A minibinder for a Dyella transmembrane protein

The surface covered by the binder is made mostly of β-strands and their connecting loops. It offers exposed backbone for hydrogen bonding, aromatic and aliphatic side chains for packing, and several charged groups. It belongs to a transmembrane protein from Dyella, and the sequence used may represent just one domain. All structures and binding effects described here are computed, and however plausible, none has been measured.

The target sequence is MNMTTRKPIPRWQLWLMGSMTAVAVLYYGYQALAYGYNSLFSHDGPSHLISIGVARFDSCKYQGSFVGGSGFDCTIKNFSSDEPRAVGQTSCGGFDGNDRLIHSVDQVLDLHRAVMQPNEERVIRVYAPESSTTLVCSENGDIGSPKQLARMMGDLQKSKLVSKVDI

The starting design, a 79-residue minibinder, is EVDYDMKVKGKNARILGANAIPKDGNEYEVKLVETEDGKLYAIILRLERKEYGYEVKEAWLYEVESKEEAEKIVREVIQ

Predicted starting complex, target first:
Amino acid sequence: MNMTTRKPIPRWQLWLMGSMTAVAVLYYGYQALAYGYNSLFSHDGPSHLISIGVARFDSCKYQGSFVGGSGFDCTIKNFSSDEPRAVGQTSCGGFDGNDRLIHSVDQVLDLHRAVMQPNEERVIRVYAPESSTTLVCSENGDIGSPKQLARMMGDLQKSKLVSKVDI
Amino acid sequence: EVDYDMKVKGKNARILGANAIPKDGNEYEVKLVETEDGKLYAIILRLERKEYGYEVKEAWLYEVESKEEAEKIVREVIQ
Repeated sequence: MNMTTRKPIPRWQLWLMGSMTAVAVLYYGYQALAYGYNSLFSHDGPSHLISIGVARFDSCKYQGSFVGGSGFDCTIKNFSSDEPRAVGQTSCGGFDGNDRLIHSVDQVLDLHRAVMQPNEERVIRVYAPESSTTLVCSENGDIGSPKQLARMMGDLQKSKLVSKVDI
Repeated sequence: EVDYDMKVKGKNARILGANAIPKDGNEYEVKLVETEDGKLYAIILRLERKEYGYEVKEAWLYEVESKEEAEKIVREVIQ
């Protein structure tokens, strides 16, 4: 049986071609992921969330904008290791870059009469105006401005009563 | 991968946009959603503050053909 005239590719060429291909896939894959990541996280509305309380937010995912506002799915966690927390008073307010409250929005549907057990996490929807730059959320419903909170930030961090979330 | 956020008329739906709008002592939660069969709905909830959160006092559901139609309906309902 006579084999075709096709030459076998030398092993060093296969290794070189495979290595170059792998590097290119990783490089362009990284660029595509970075581009996709930036596009998915570039949104209207606030870029920062400050959450105060024993039960407080520690992450948010943008879900879209409608009628001048932005919605986020945020994870709220009871950071107490041994105390349940009634979280039904939790409130958020959107502030512009001049420390002005645009409006406050209470988070009703997922936290109504809710009691969170120690270390429990939940995802709830949080809203903010498209024109806001900072969301401020409070377990007890008392919304302080970003400027007021900045003066207390050291004490809040030492007491482990605040989370700062990039969104 | 498609994650669904809620159900509308028994079908899974994704939220395309959402807001909470204060008006005349009320708070309205509004959503634009798309069901798994591609239909769009505007959802409007009028909320009343209670001791531990909010109570839904009224709810509206409209099938719409576009985001613009949904926005128009929302503005008409909350005015």

In this design, the binder's second strand runs across the target's F66, V67 and Y127. Its third strand and its helix also meet F66, while its fourth and fifth strands reach the target's D106. Each trial introduces mutations into the working design, the best binder so far, and is judged against it.

Trial 1 combines G17L and V74L, and predicted binding is greatly reduced. The binder's G17 lies in the second strand, just grazing target residues Q63 through F66, and its V74 rests against the target's F66 and V67 from the helix. The model cannot place the variant reliably. Both mutations add bulk, so crowding is a reasonable inference, though either could be responsible.

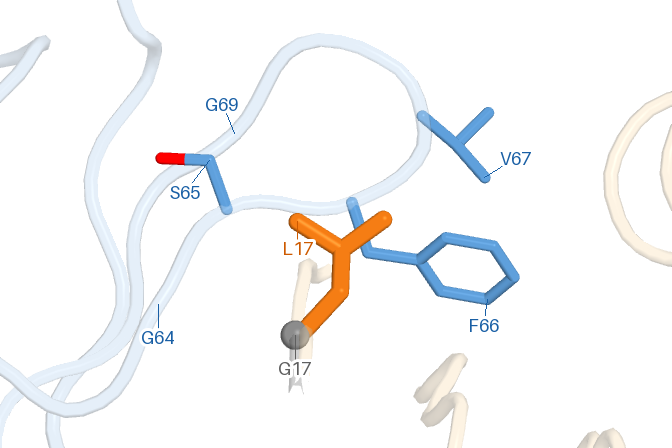
G17L overlaid on the earlier pose near the target's G64 to V67 and G69, with the old side chain gray, the new one orange and target residues blue. In every panel, a dashed line is a polar contact in that particular model; some don't hold up in repeat predictions, and the text doesn't count them.

Trial 2, N19P with Y54F, is strongly disfavored by the calculation. The binder's N19, in the second strand, hydrogen bonds to the backbone of the target's F66 and V67 and lies against G69. Its Y54, in the fifth strand, hydrogen bonds to the target's D106 and touches V108. No dependable complex emerges. Proline lacks asparagine's amide and phenylalanine lacks tyrosine's hydroxyl, so either loss could matter.

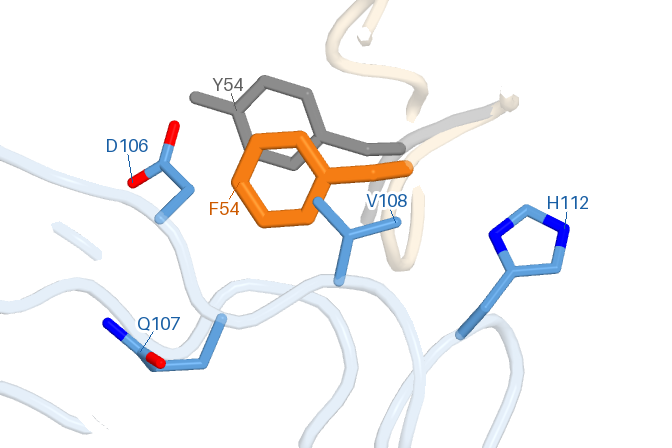
Y54F overlaid on the earlier pose beside the target's D106, Q107, V108 and H112.

Trial 3 brings together G17L, N19T and E27S, which are expected to reduce affinity. Serine removes a negative charge from the binder's third strand near the target's D106, which ought to help. However, leucine again fills the space at position 17, and threonine may be too short to make the hydrogen bonds of N19. The pose is uncertain, and the effects cannot be separated.

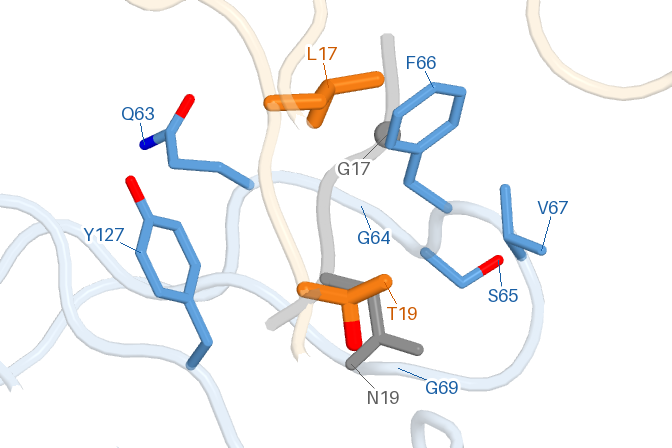
N19T and G17L near the target's Q63 to V67, G69 and Y127.

Trial 4 makes N19L alone, and the change is predicted to be very damaging. No convincing binding arrangement remains. Leucine is close to asparagine in size, but its side chain cannot hydrogen bond. The likely lesson is that the target backbone at F66 and V67 needs a polar partner. The starting sequence remains the working design.

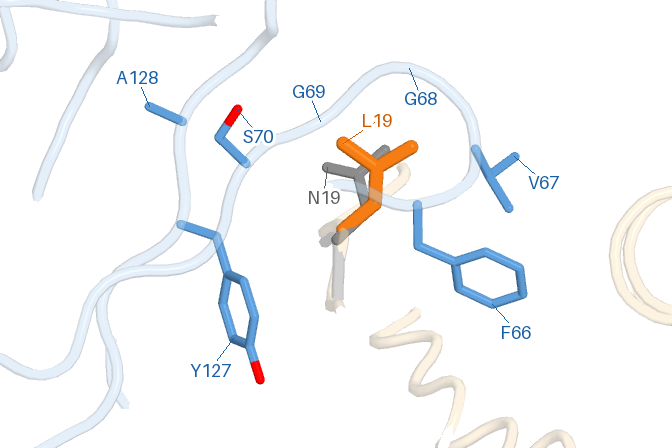
N19L overlaid on the earlier pose among the target's F66 to S70, Y127 and A128.

In trial 5, E27L improves predicted binding. The glutamate sat near the target's D106, like charge against like, whereas leucine is neutral and nestles against the target's V105. Relief of repulsion and a new hydrophobic contact probably both contribute. Elsewhere, the binder's Y54 shifts from the target's V108 to L109, and its E71 reaches the target's V67. E27L is carried forward.

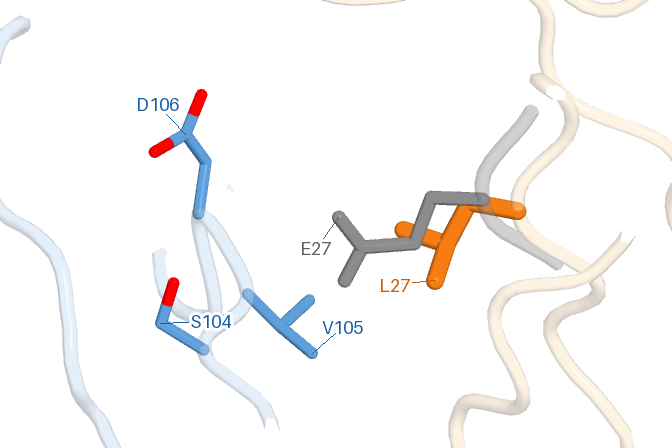
E27L beside the target's S104, V105 and D106.

Trial 6 pairs A18M with R49K, and the variant is more likely to bind, by the model. In the second strand, alanine touched the target's Y127. Methionine also reaches Q63, G71, F72 and R125, and its backbone hydrogen bonds to that of G71. In the fourth strand, lysine preserves arginine's salt bridge to the target's D106. The binder's E29 gains a salt bridge to the target's R125, while its L27 loses contact with V105. The broader contact at position 18 may explain the gain, but it is not tested separately. Both mutations join the working design.

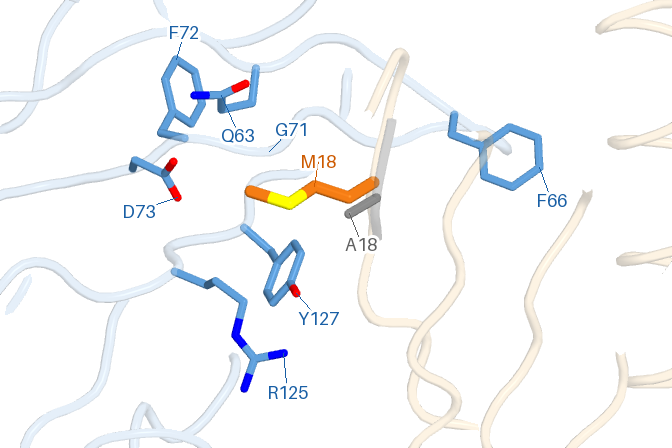
A18M among the target's Q63, F66, G71 to D73, R125 and Y127.

Trial 7 introduces V30A, L32F and V74A, a combination favored by the calculation. Binder positions 30 and 32 in the third strand and 74 in the helix all touch the target's F66 before and after, and position 74 also keeps V67. The binder's E71 loses its contact with V67. Since the mutated residues keep their partners, the contacts alone do not explain the gain. Perhaps two smaller side chains and a new aromatic ring form a better socket for F66. All three are kept.

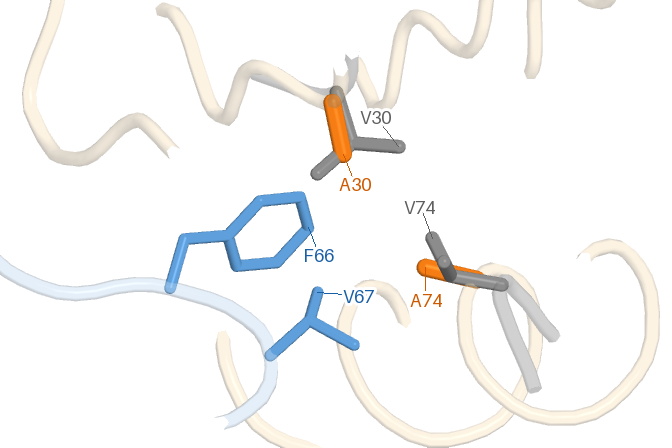
V74A and V30A next to the target's F66 and V67.

With A30W and K31Y in trial 8, predicted binding is sharply reduced. Tyrosine removes a positive charge from the binder's third strand near the target's R125, which seems helpful in principle. Tryptophan, however, puts the largest side chain where alanine met the target's F66. The model finds no trustworthy fit. An obstructed socket is plausible, although the tyrosine may share the blame.

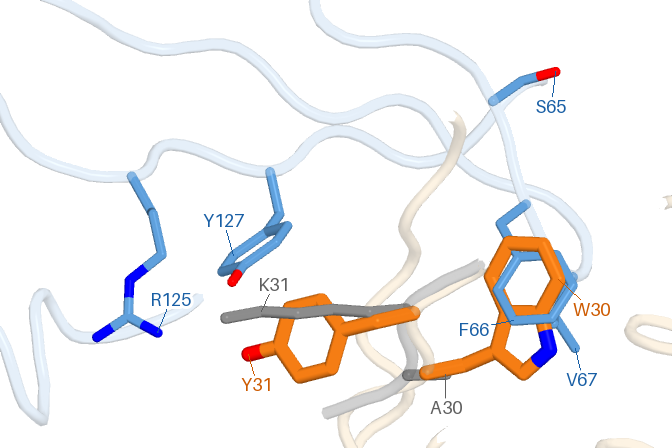
K31Y and A30W overlaid on the earlier pose near the target's S65 to V67, R125 and Y127.

Trial 9, M18S with I43A, is predicted to be advantageous. Serine gives up methionine's broad packing, keeps the backbone hydrogen bond to the target's G71, and adds a hydrogen bond to R125. The binder's E29 loses its salt bridge to that arginine, while its I15 gains contact with the target's Q63. Position 43, in the fourth strand, has no lasting contact with the target as either residue, so any effect there is presumably indirect. Extensive packing at position 18 appears dispensable, and both mutations are retained.

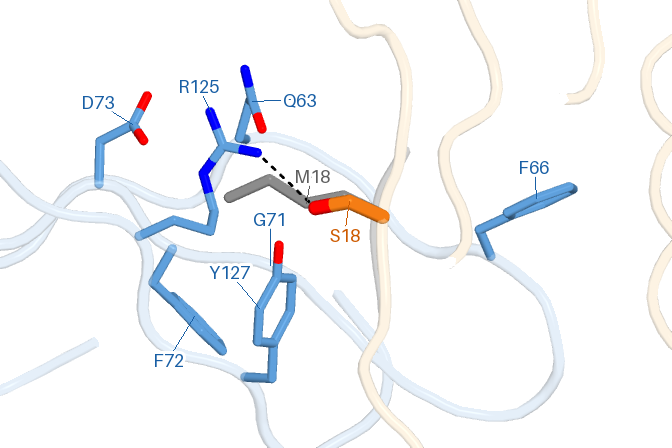
M18S among the target's Q63, F66, G71 to D73, R125 and Y127.

Trial 10 tests N19R, which is expected to reduce affinity severely. The complex can no longer be modelled with confidence. Arginine can donate hydrogen bonds, but it is much longer than asparagine and carries a charge. Polarity alone therefore seems insufficient: the target backbone at F66 and V67 probably requires a donor at the right distance and angle.

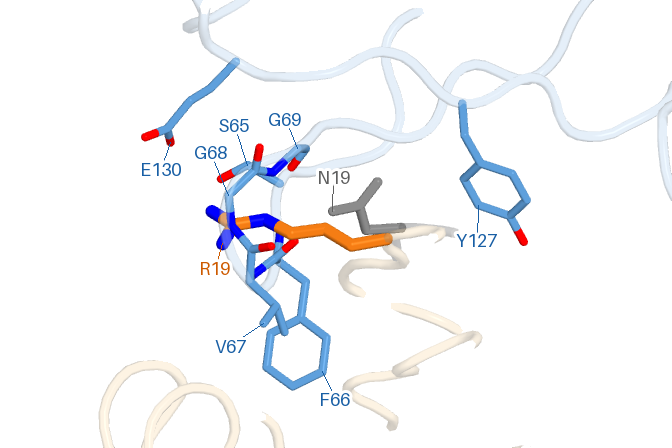
N19R overlaid on the earlier pose near the target's S65 to G69, Y127 and E130.

In trial 11, I15Y and N19Y make the design far less likely to bind, by the model. The binder's I15, in the second strand, lies against the target's Q63 and hydrogen bonds to it through its own backbone. The variant has no well-defined placement. Replacing N19 fits the earlier pattern, although a ring at position 15 could also interfere.

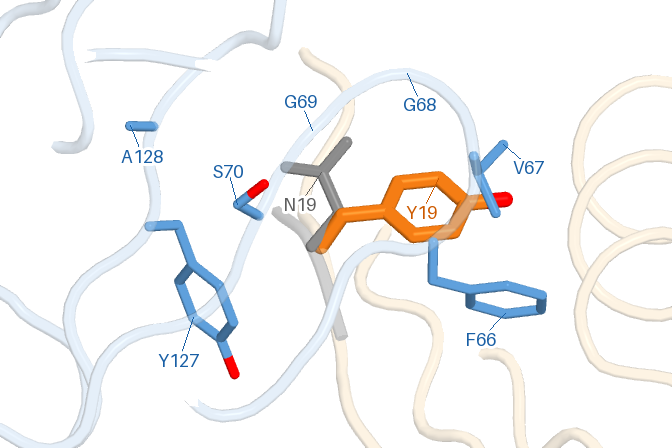
N19Y overlaid on the earlier pose among the target's F66 to S70, Y127 and A128.

Trial 12 makes the single mutation A30L and is heavily disfavored by the calculation. Alanine touched the target's F66, whereas with leucine no reliable pose is found. Both residues are hydrophobic, so size is the likely problem. Valine was accommodated in the starting design, but leucine, like tryptophan, probably takes up room that F66 needs.

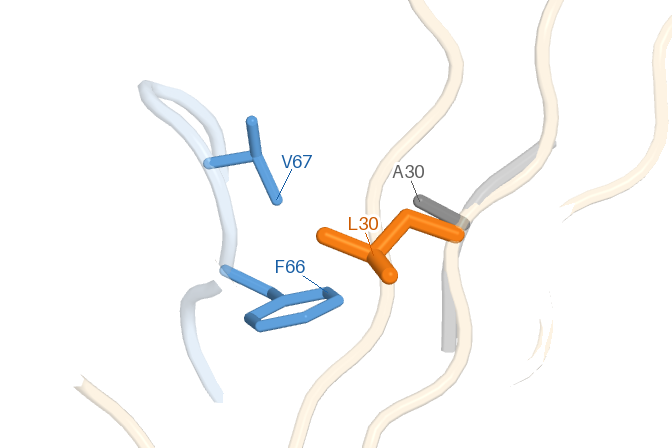
A30L overlaid on the earlier pose beside the target's F66 and V67.

Trial 13 combines K31L, L47V and Y54S, with a large reduction in predicted binding. Binder position 31 only brushes the target before and after. Position 47, in the fourth strand, goes from no steady contact to grazing the target's L109. Y54 by now only skims the target's D106 and Q107, and serine instead skims L109 and D110. The binder's L27 loses the target's V105, a contact it had regained, and its A74 loses V67, while its I21 and E71 gain V67. These small shifts do not explain so large a penalty, and the mutations may instead disturb the binder's own sheet.

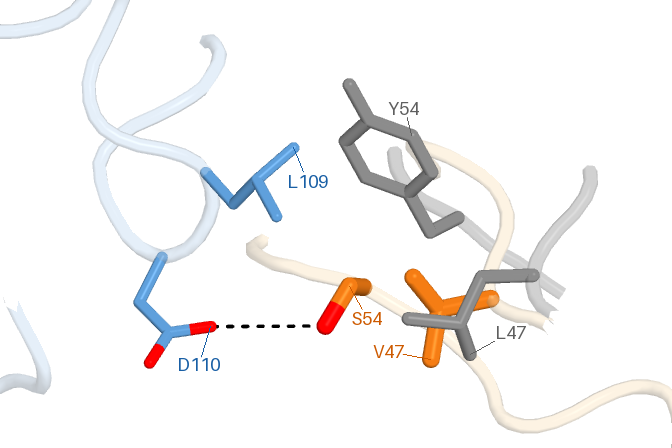
Y54S and L47V near the target's L109 and D110, with the old binder overlaid on the new pose.

In trial 14, S18A reduces predicted binding. Alanine keeps the backbone hydrogen bond to the target's G71 and touches Y127, but cannot hydrogen bond to R125. The binder's A74 also loses the target's V67. Because the two designs differ only by a hydroxyl, this comparison suggests that the bond from serine to R125 is worth having.

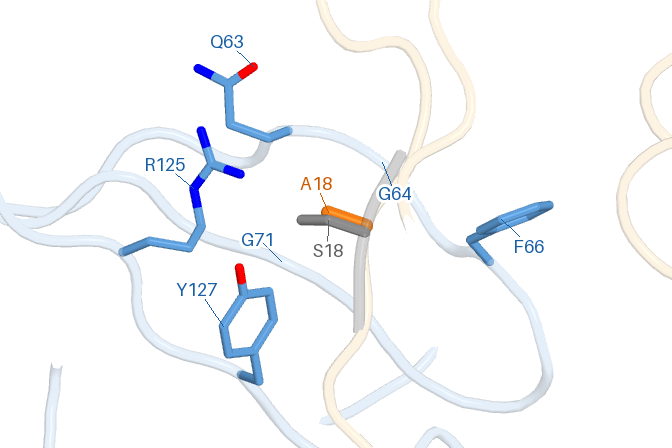
S18A among the target's Q63, G64, F66, G71, R125 and Y127.

Trial 15, A20V, is predicted to be damaging. Both residues contact the target's Y127 from the binder's second strand. The binder's I21 and E71 gain the target's V67, while its A74 loses it. The contacts give no clear cause, though the branched side chain may nudge the binder out of its preferred seat.

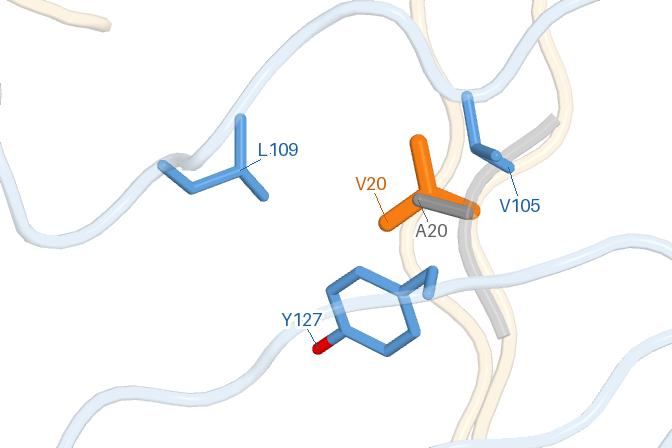
A20V near the target's V105, L109 and Y127.

The best design overall is that of trial 9, which carries A18S, E27L, V30A, L32F, I43A, R49K and V74A relative to the start. Its predicted binding is greatly improved, and its interface is modelled with confidence.

Its sequence is EVDYDMKVKGKNARILGSNAIPKDGNLYEAKFVETEDGKLYAAILRLEKKEYGYEVKEAWLYEVESKEEAEKIAREVIQ

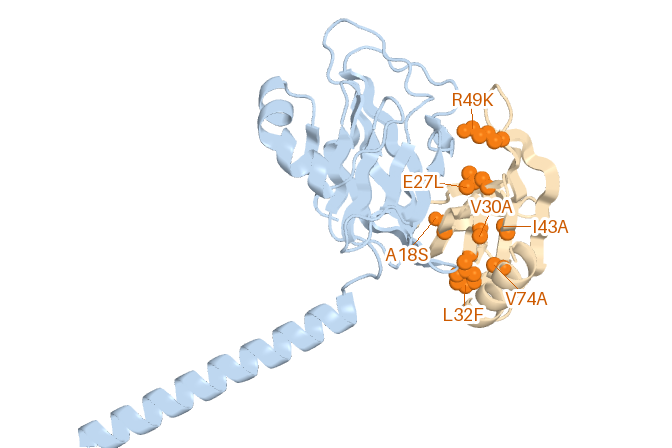
The final complex, with the target pale blue, the binder pale orange and side chains that differ from the start shown as orange spheres.

For this target, the predictions favor a binder that encloses F66 and V67 and satisfies their backbone. The binder's N19 supplies those hydrogen bonds, and every variant replacing it is disfavored. The binder's A30, F32, A70, E71 and A74 surround F66, with the small residues at 30 and 74 and the ring at 32 supported as a set. Along the second strand, the calculations favor serine at 18 for the target's R125 and alanine at 20 against Y127, which also hydrogen bonds to the binder's E29. Near the target's V105 and D106, they favor hydrophobic leucine at 27, with a positive charge retained at 49. The features to avoid, by these predictions, are an acid at 27, added bulk at 20 or 30, and any loss of N19. Larger residues at 17 and 74 and replacements of Y54 also merit caution, although they appear only in combination with other mutations.